Antibody Fv design against riboflavin kinase

Target, riboflavin kinase from Devosia riboflavina (residues unprefixed): MGIRLSGCVIHGDKRGRKLGFPTANLSIAPGVELPPDGVYSCIVWLPGQTTHHGATASVGNNPTFDDVKERRVEIYIHDFDGTLYGHELNICLLTRLRDMRRFSGLDDLTGQTERDVAQSRAMLAHHALTGLLP

Starting Fv (heavy chain H: and light chain L:, each numbered sequentially): VH: QVQLVESGGGVVQPGRSLRLSCTASGFTFSDYGMHWVRQAPAKGLEWVAWISWDGSDKYYADSVKGRFTFSRDNSQDTLYLQLNSLRPEDTAVYYCARTGIWYSDYSFDYWGQGTMVTVSS VL: AIRMTQSPSSFSASTGDRVTITCRASQDIDKYVAWYQQKSGKAPKFLIYYASTLESGVPSRFSGSGSGTDFTLTINSLQSEDFATYYCQQYDSYPLTFGQGTRVEIT

In silico complex, binder last:
Amino acid sequence: MGIRLSGCVIHGDKRGRKLGFPTANLSIAPGVELPPDGVYSCIVWLPGQTTHHGATASVGNNPTFDDVKERRVEIYIHDFDGTLYGHELNICLLTRLRDMRRFSGLDDLTGQTERDVAQSRAMLAHHALTGLLP
Amino acid sequence: QVQLVESGGGVVQPGRSLRLSCTASGFTFSDYGMHWVRQAPAKGLEWVAWISWDGSDKYYADSVKGRFTFSRDNSQDTLYLQLNSLRPEDTAVYYCARTGIWYSDYSFDYWGQGTMVTVSS
Amino acid sequence: AIRMTQSPSSFSASTGDRVTITCRASQDIDKYVAWYQQKSGKAPKFLIYYASTLESGVPSRFSGSGSGTDFTLTINSLQSEDFATYYCQQYDSYPLTFGQGTRVEIT
Repeated sequence: MGIRLSGCVIHGDKRGRKLGFPTANLSIAPGVELPPDGVYSCIVWLPGQTTHHGATASVGNNPTFDDVKERRVEIYIHDFDGTLYGHELNICLLTRLRDMRRFSGLDDLTGQTERDVAQSRAMLAHHALTGLLP
Repeated sequence: QVQLVESGGGVVQPGRSLRLSCTASGFTFSDYGMHWVRQAPAKGLEWVAWISWDGSDKYYADSVKGRFTFSRDNSQDTLYLQLNSLRPEDTAVYYCARTGIWYSDYSFDYWGQGTMVTVSS
Repeated sequence: AIRMTQSPSSFSASTGDRVTITCRASQDIDKYVAWYQQKSGKAPKFLIYYASTLESGVPSRFSGSGSGTDFTLTINSLQSEDFATYYCQQYDSYPLTFGQGTRVEIT
């Protein structure tokens, strides 16, 4: 049983493409309860599709100006290299892989991201996710 | 080892300008967002400005907005803070500070030694 | 802007004492709080982030706790090198703001 979320893809940090893991940054409606900060294996439905893609998500903070509180959900969609800016995505967070942590540099972050993606793929391969709908 | 070294401080009259620099070493500068934080003599810390890793986004404290301009040169591993229309209340030690590389960490893990700006008649 | 209010403003203690510094936010900031140590004439030094996570190399006598609006930095057995001013900082939203500081003096 996962946590179902939806949100509109907004402009995000371009660092994902620099690191080789382009991400969709989701704007989640105010008042929606998010799970604890961390990295999750998840699945995502692209707009208008009923089949899902595997993904790796991070839930964290991204401060905004004028005292607006915002939590960020960033999704790396496995084996997908397109842009979805302005579209709404439906996702299901499945397994929490780890807590958020600080990184000592880009090599550390990239290495951890590679491990997270590998772990997410492994978890998704073990689940019977056939026929799940948005 | 991570080092941040500020320069460009000095004594100036109100209404004048200064340009502060911060030179980084010991890490891949272009991967990090950066901040300026200031401290008036015998006072607490005040956040001044933020710049994203590629310089595309910037935020300023209301007290400096419209007067200060933050920029970076990733080919020279250097930050710049242009201080225009300086006022006596801008008198402070100015620190450059590094933030975390990831989204959930906007705390300051490394600080420079600071450069003193004094604005007085 | 989110106000961060520290107490006490100053504090005298002996080596070995337990020191507690509190920080109160003007609104709910979850756990997005950091703590810094600043010695006279020096730049601040990073101690704690996410309310309770110690930075690498920080002695285990330092601990942080809290969520929401009330946060605490504790020094469990004060050492002579811990004489300093301590600041909390919120990073829930811009502008990033600091508490006014707590000066810890060794008697």

All structures and binding changes here are computed predictions, not measurements.

Trial 1. With H:p.Ile101Ser/H:p.Tyr103Lys/L:p.Asp30Gln/L:p.Asp92Leu, the prediction is that the Fv probably binds more loosely. The substitutions remove two hydrophobic side chains from CDR-H3 and a negative charge each from CDR-L1 and CDR-L3. Neither this variant nor the starting Fv can be placed reliably on the target, so contacts cannot explain the result. The starting Fv remains the working design.

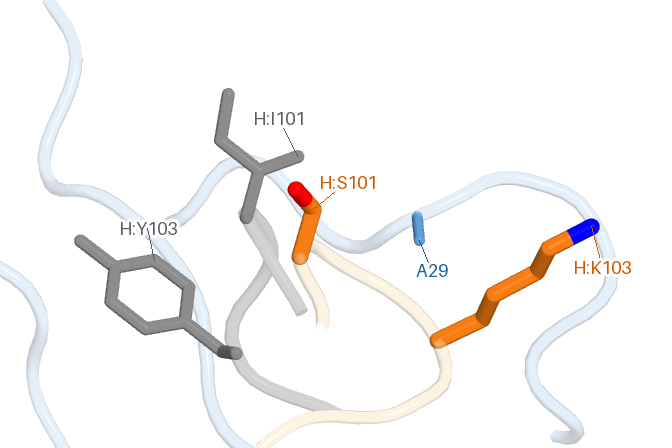
H:p.Tyr103Lys/H:p.Ile101Ser with target Ala29, the old binder overlaid on the new pose, with old side chains in gray, new ones in orange and target residues in blue. Here and below, any dashes link polar atoms that lie close in one sampled model; the description keeps to bonds found in a majority of the models.

Trial 2. Predicted binding after H:p.Ser30Asp/H:p.Ser56Asp/L:p.Asp30Ser/L:p.Glu55Gln is far stronger. The Fv now settles into a defined position. H:Asp56 in CDR-H2 forms a salt bridge with Lys14, and H:Asp30 in CDR-H1 grazes Arg15. L:Ser30 in CDR-L1 and L:Gln55 in CDR-L2 make no consistent contact. Moving negative charge from the light chain to the heavy chain plausibly orients the Fv toward this basic patch, though no single substitution can be credited. All four enter the working design.

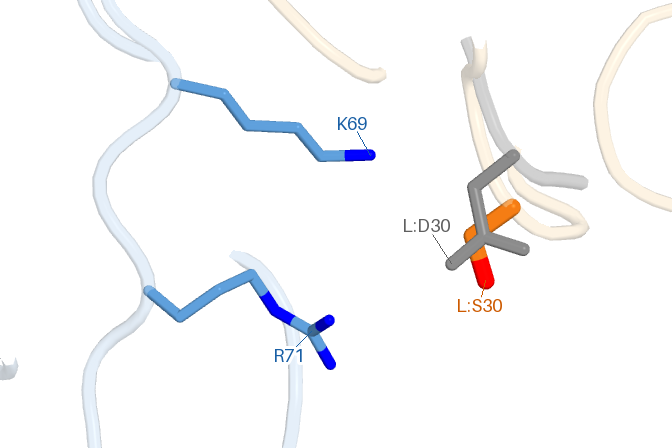
L:p.Asp30Ser with target Lys69 and Arg71.

Trial 3. The H:p.Trp50Ile/H:p.Trp102Tyr/L:p.Tyr94Trp variant is expected to bind less tightly than the working design. In CDR-H3, H:Trp102 lies against Asp13, Arg15 and Leu109 and hydrogen-bonds to Glu74. Tyrosine keeps that bond, adds one to Ser58 and rests against Met100 and Phe103 instead. In CDR-L3, L:Trp94 still covers Pro63 and Phe65 and gains hydrogen bonds to Pro63 and Lys69. H:Ile50 in CDR-H2 reaches Phe65, whereas the tryptophan has no regular partner. However, the whole Fv shifts, L:Tyr50 loses Asp37, and H:Trp53 moves from Lys14 to Lys18. This rearrangement may outweigh the local gains, and the set is dropped.

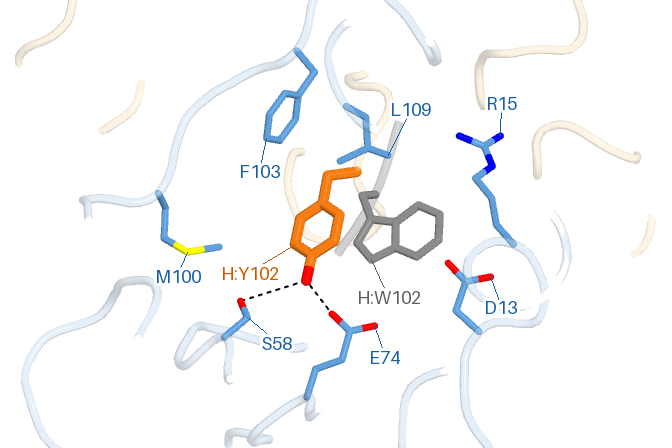
H:p.Trp102Tyr with target Asp13, Arg15, Ser58, Glu74, Met100, Phe103 and Leu109.

Trial 4. Modelled affinity after H:p.Trp102Tyr/H:p.Tyr103Trp/L:p.Tyr94Trp/L:p.Leu96Ile: improved. H:Tyr102 bonds to Ser58 and sets its ring among the nonpolar Met100, Phe103 and Leu109. At H:103, tyrosine contacts Gly12, Asp13, Asn62 and Glu74, while tryptophan lies across Gly60, Arg72 and Glu74 and hydrogen-bonds to that glutamate. L:Trp94 keeps the backbone bond to Thr64 and adds packing there, and L:Ile96 stays off the target. L:Tyr50 again loses Asp37, but L:Tyr32 picks it up and L:Ser30 bonds to Lys69. Two substitutions are shared with trial 3, so the difference lies in keeping H:Trp50 or adding H:Trp103 or L:Ile96. All four are carried forward.

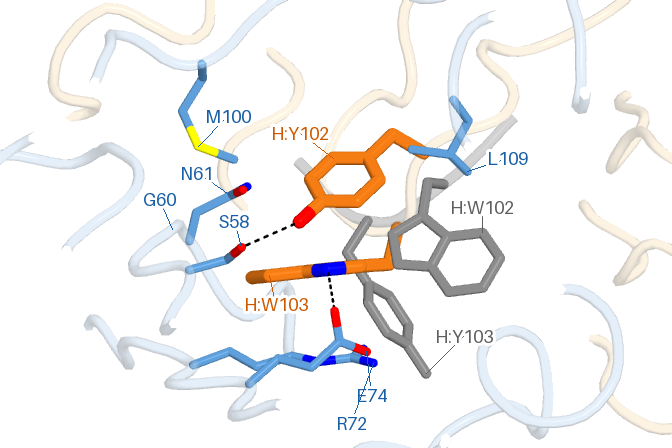
H:p.Tyr103Trp/H:p.Trp102Tyr with target Ser58, Gly60, Asn61, Arg72, Glu74, Met100 and Leu109.

Trial 5. For H:p.Tyr59Gln/L:p.Trp94Leu/L:p.Pro95Ile, the predicted call is little effect on binding. H:Gln59 in CDR-H2 and L:Ile95 in CDR-L3 meet Phe65, as their predecessors do. L:Leu94 preserves both the packing along Pro63 to Phe65 and the backbone bond to Thr64. New light-chain hydrogen bonds to Asp67 and Thr64 bring no net gain. This target loop appears to accept non-aromatic partners too. The working design is unchanged.

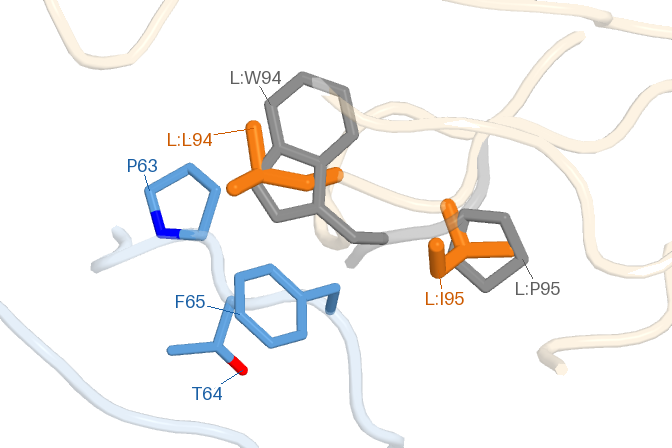
L:p.Trp94Leu/L:p.Pro95Ile with target Pro63, Thr64 and Phe65.

Trial 6. With H:p.Tyr59Trp, the Fv is predicted to bind slightly more loosely. Either ring sits against Phe65. Contacts appear with Lys14, Arg102 and Asn61, but L:Tyr91 loses its backbone bond to Asn61 and L:Trp94 its packing with Thr64. The larger ring may disturb the neighbouring CDR-L3 a little. H:Tyr59 stays.

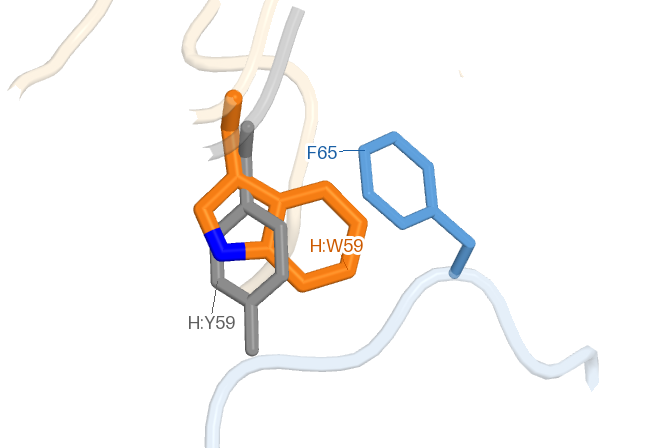
H:p.Tyr59Trp with target Phe65.

Trial 7. Computed binding after H:p.Thr99Ser/L:p.Ser93Thr is stronger. Before and after, H:99 in CDR-H3 only brushes Arg102, and L:93 in CDR-L3 only skims Pro63 and Thr64. The gains come elsewhere: L:Ala1 and L:Gln27 hydrogen-bond to Asp67, and L:Asp28 leans on Lys69. Removing one methyl group and adding another may adjust how the loops sit, but similar Asp67 bonds bring no benefit in trial 5, so the explanation is incomplete. Both substitutions are kept.

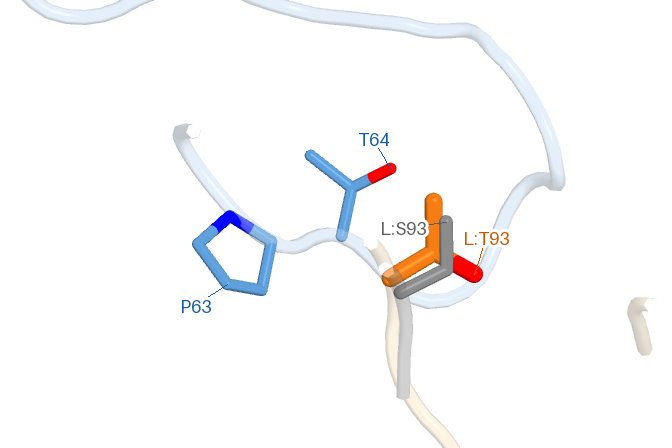
L:p.Ser93Thr with target Pro63 and Thr64.

Trial 8. The H:p.Asp30Ser/H:p.Tyr59Trp/H:p.Ser99Gly variant is expected to bind about as well as the working design. H:Gly99 and H:Ser107 gain backbone hydrogen bonds to Arg102, H:Trp59 keeps Phe65, and H:Ser30 just reaches Arg15. Against this, H:Arg98 comes near the like-charged Arg102, H:Ile101 leaves Phe103 and Leu106, and H:Trp53 loses its bond to the Asp13 backbone. Gains and losses seem to cancel, and the set is not adopted.

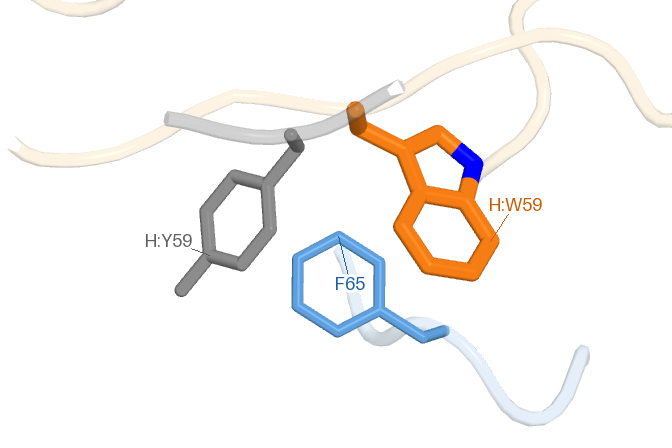
H:p.Tyr59Trp beside target Phe65.

Trial 9. Predicted affinity after H:p.Tyr59Trp alone, now on the trial 7 design: reduced. Phe65 is again the ring's only partner. H:Asp30 gains a salt bridge with Lys18 and H:Trp53 meets Arg17, while both light-chain bonds to Asp67 disappear. As in trial 6, the extra bulk seems to cost light-chain contacts. The working design stands.

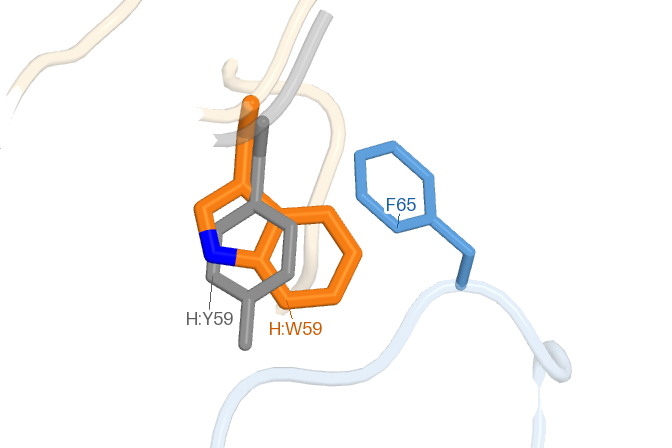
The old and new side chains of H:p.Tyr59Trp with target Phe65.

Trial 10. For H:p.Trp53Lys, the predicted call is essentially unchanged binding. In CDR-H2, lysine reproduces the tryptophan's bond to the Asp13 backbone and its packing against Arg15, but puts a positive charge beside that arginine. H:Asp54 and H:Asp56 lose their salt bridges with Lys14, and L:Ala1 its bond to Asp67. New polar contacts from L:Ser30 and L:Asp92 to Arg71 may compensate. H:Trp53 is retained.

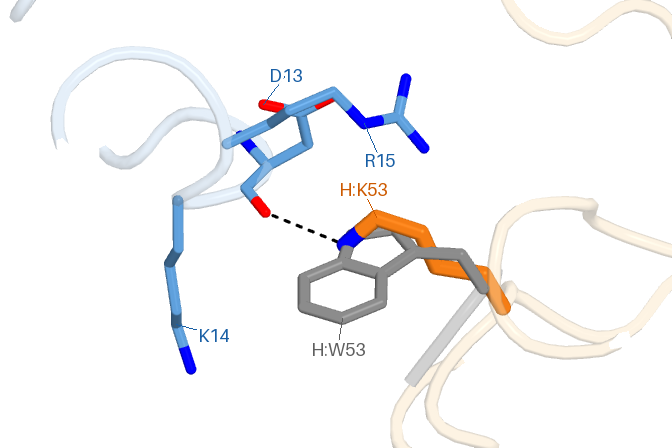
H:p.Trp53Lys with target Asp13, Lys14 and Arg15.

Trial 11. With H:p.Tyr59Trp/H:p.Ser99Gly, the Fv is predicted to bind more tightly. H:Trp59 stays on Phe65, and the serine's glancing contact with Arg102 becomes a backbone hydrogen bond from H:Gly99. H:Ser107 also bonds to Arg102, and L:Tyr49 meets Arg101, although the drawbacks of trial 8 recur. Only the glycine separates this variant from trial 9, so it accounts for the benefit alongside H:Trp59, perhaps by letting the backbone approach Arg102. The comparison with trial 8 likewise favors aspartate over serine at H:30. Both substitutions join the working design.

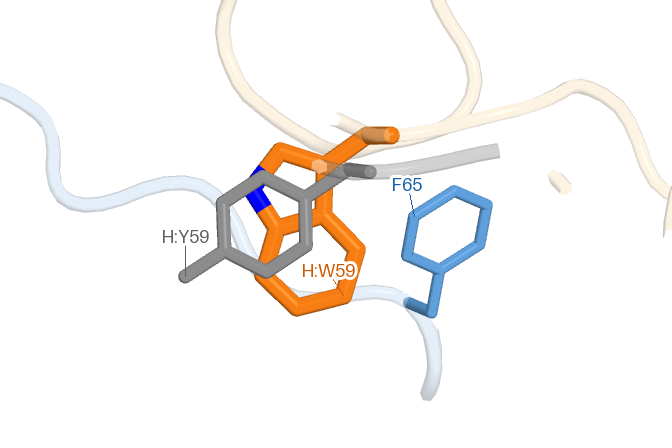
H:p.Tyr59Trp shown with target Phe65.

Trial 12. Modelled binding after H:p.Trp53Tyr is about the same. Tyrosine keeps the packing against Arg15 and adds a hydrogen bond to Asp13. Light-chain tyrosines lose contacts with Gly60, Asp99 and Arg101, which may offset it. The substitution is set aside.

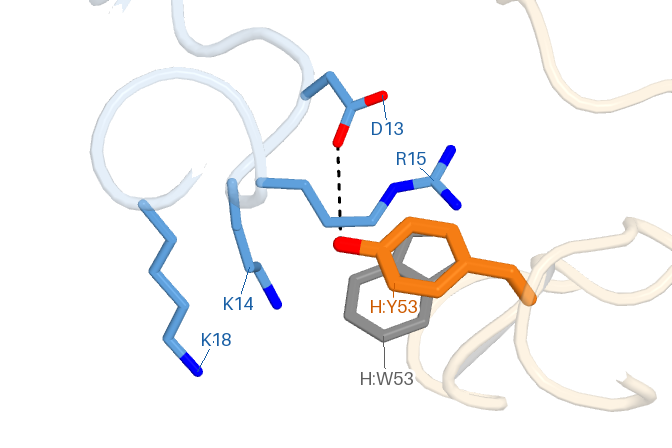
H:p.Trp53Tyr with target Asp13, Lys14, Arg15 and Lys18.

Trial 13. The H:p.Asp56Glu variant is expected to bind about as well as the working design. The longer side chain keeps the charge, but the salt bridge with Lys14 fades to a marginal contact. That particular bridge seems dispensable, possibly because H:Asp54 also pairs with Lys14. H:Asp56 stays.

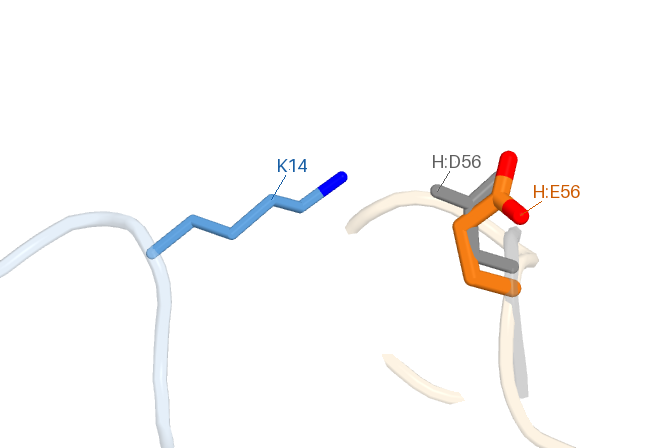
H:p.Asp56Glu with target Lys14.

Trial 14. Computed affinity after H:p.Asp30Ser/H:p.Trp50Phe/H:p.Tyr110Ser: essentially unchanged. H:30 gives up a faint contact with Arg15, while H:50 and the CDR-H3 position H:110 have no lasting target contact in either form. Their peripheral placement probably explains the tolerance, and the advantage of H:Asp30 is not apparent in this combination. None is carried forward.

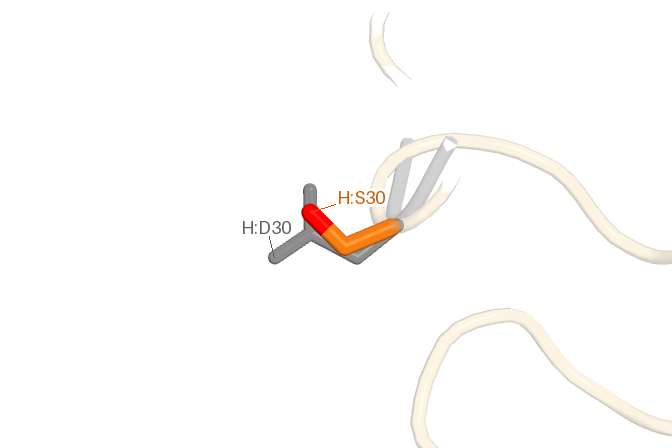
H:p.Asp30Ser, with no target residue near enough to draw.

The best design overall comes from trial 11. Its interface is confidently modelled, and it is predicted to bind far more strongly than the starting Fv.

Final sequence: VH: QVQLVESGGGVVQPGRSLRLSCTASGFTFDDYGMHWVRQAPAKGLEWVAWISWDGDDKWYADSVKGRFTFSRDNSQDTLYLQLNSLRPEDTAVYYCARGGIYWSDYSFDYWGQGTMVTVSS VL: AIRMTQSPSSFSASTGDRVTITCRASQDISKYVAWYQQKSGKAPKFLIYYASTLQSGVPSRFSGSGSGTDFTLTINSLQSEDFATYYCQQYDTWPITFGQGTRVEIT

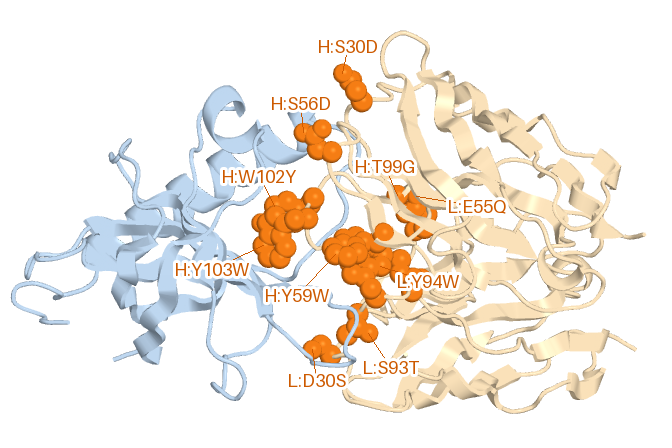
The whole final complex, with the target in pale blue, the binder in pale orange and side chains that differ from the start as orange spheres.

The predictions favor an aromatic CDR-H3 tip that can also donate hydrogen bonds. H:Tyr102 bonds to Ser58 and Glu74 while lying against Met100, Phe103 and Leu109, and H:Trp103 covers Gly60, Arg72 and Glu74. These two are only tested with other substitutions. Target Arg102 is best served by glycine at H:99, supported by H:Ser107 and the acidic H:Asp105 and H:Asp109.

The Pro63 to Phe65 loop takes nonpolar packing from L:Trp94, L:Pro95 and H:Trp59, plus a backbone bond at L:94, with some latitude in side chain. The basic Lys14 and Arg15 patch favors nearby acids at H:30, H:54 and H:56, while H:53 accepts tryptophan, tyrosine or lysine against Arg15. The predictions argue against tryptophan at H:59 without glycine at H:99. More tentatively, they disfavor stripping hydrophobic residues from CDR-H3 or placing isoleucine at H:50.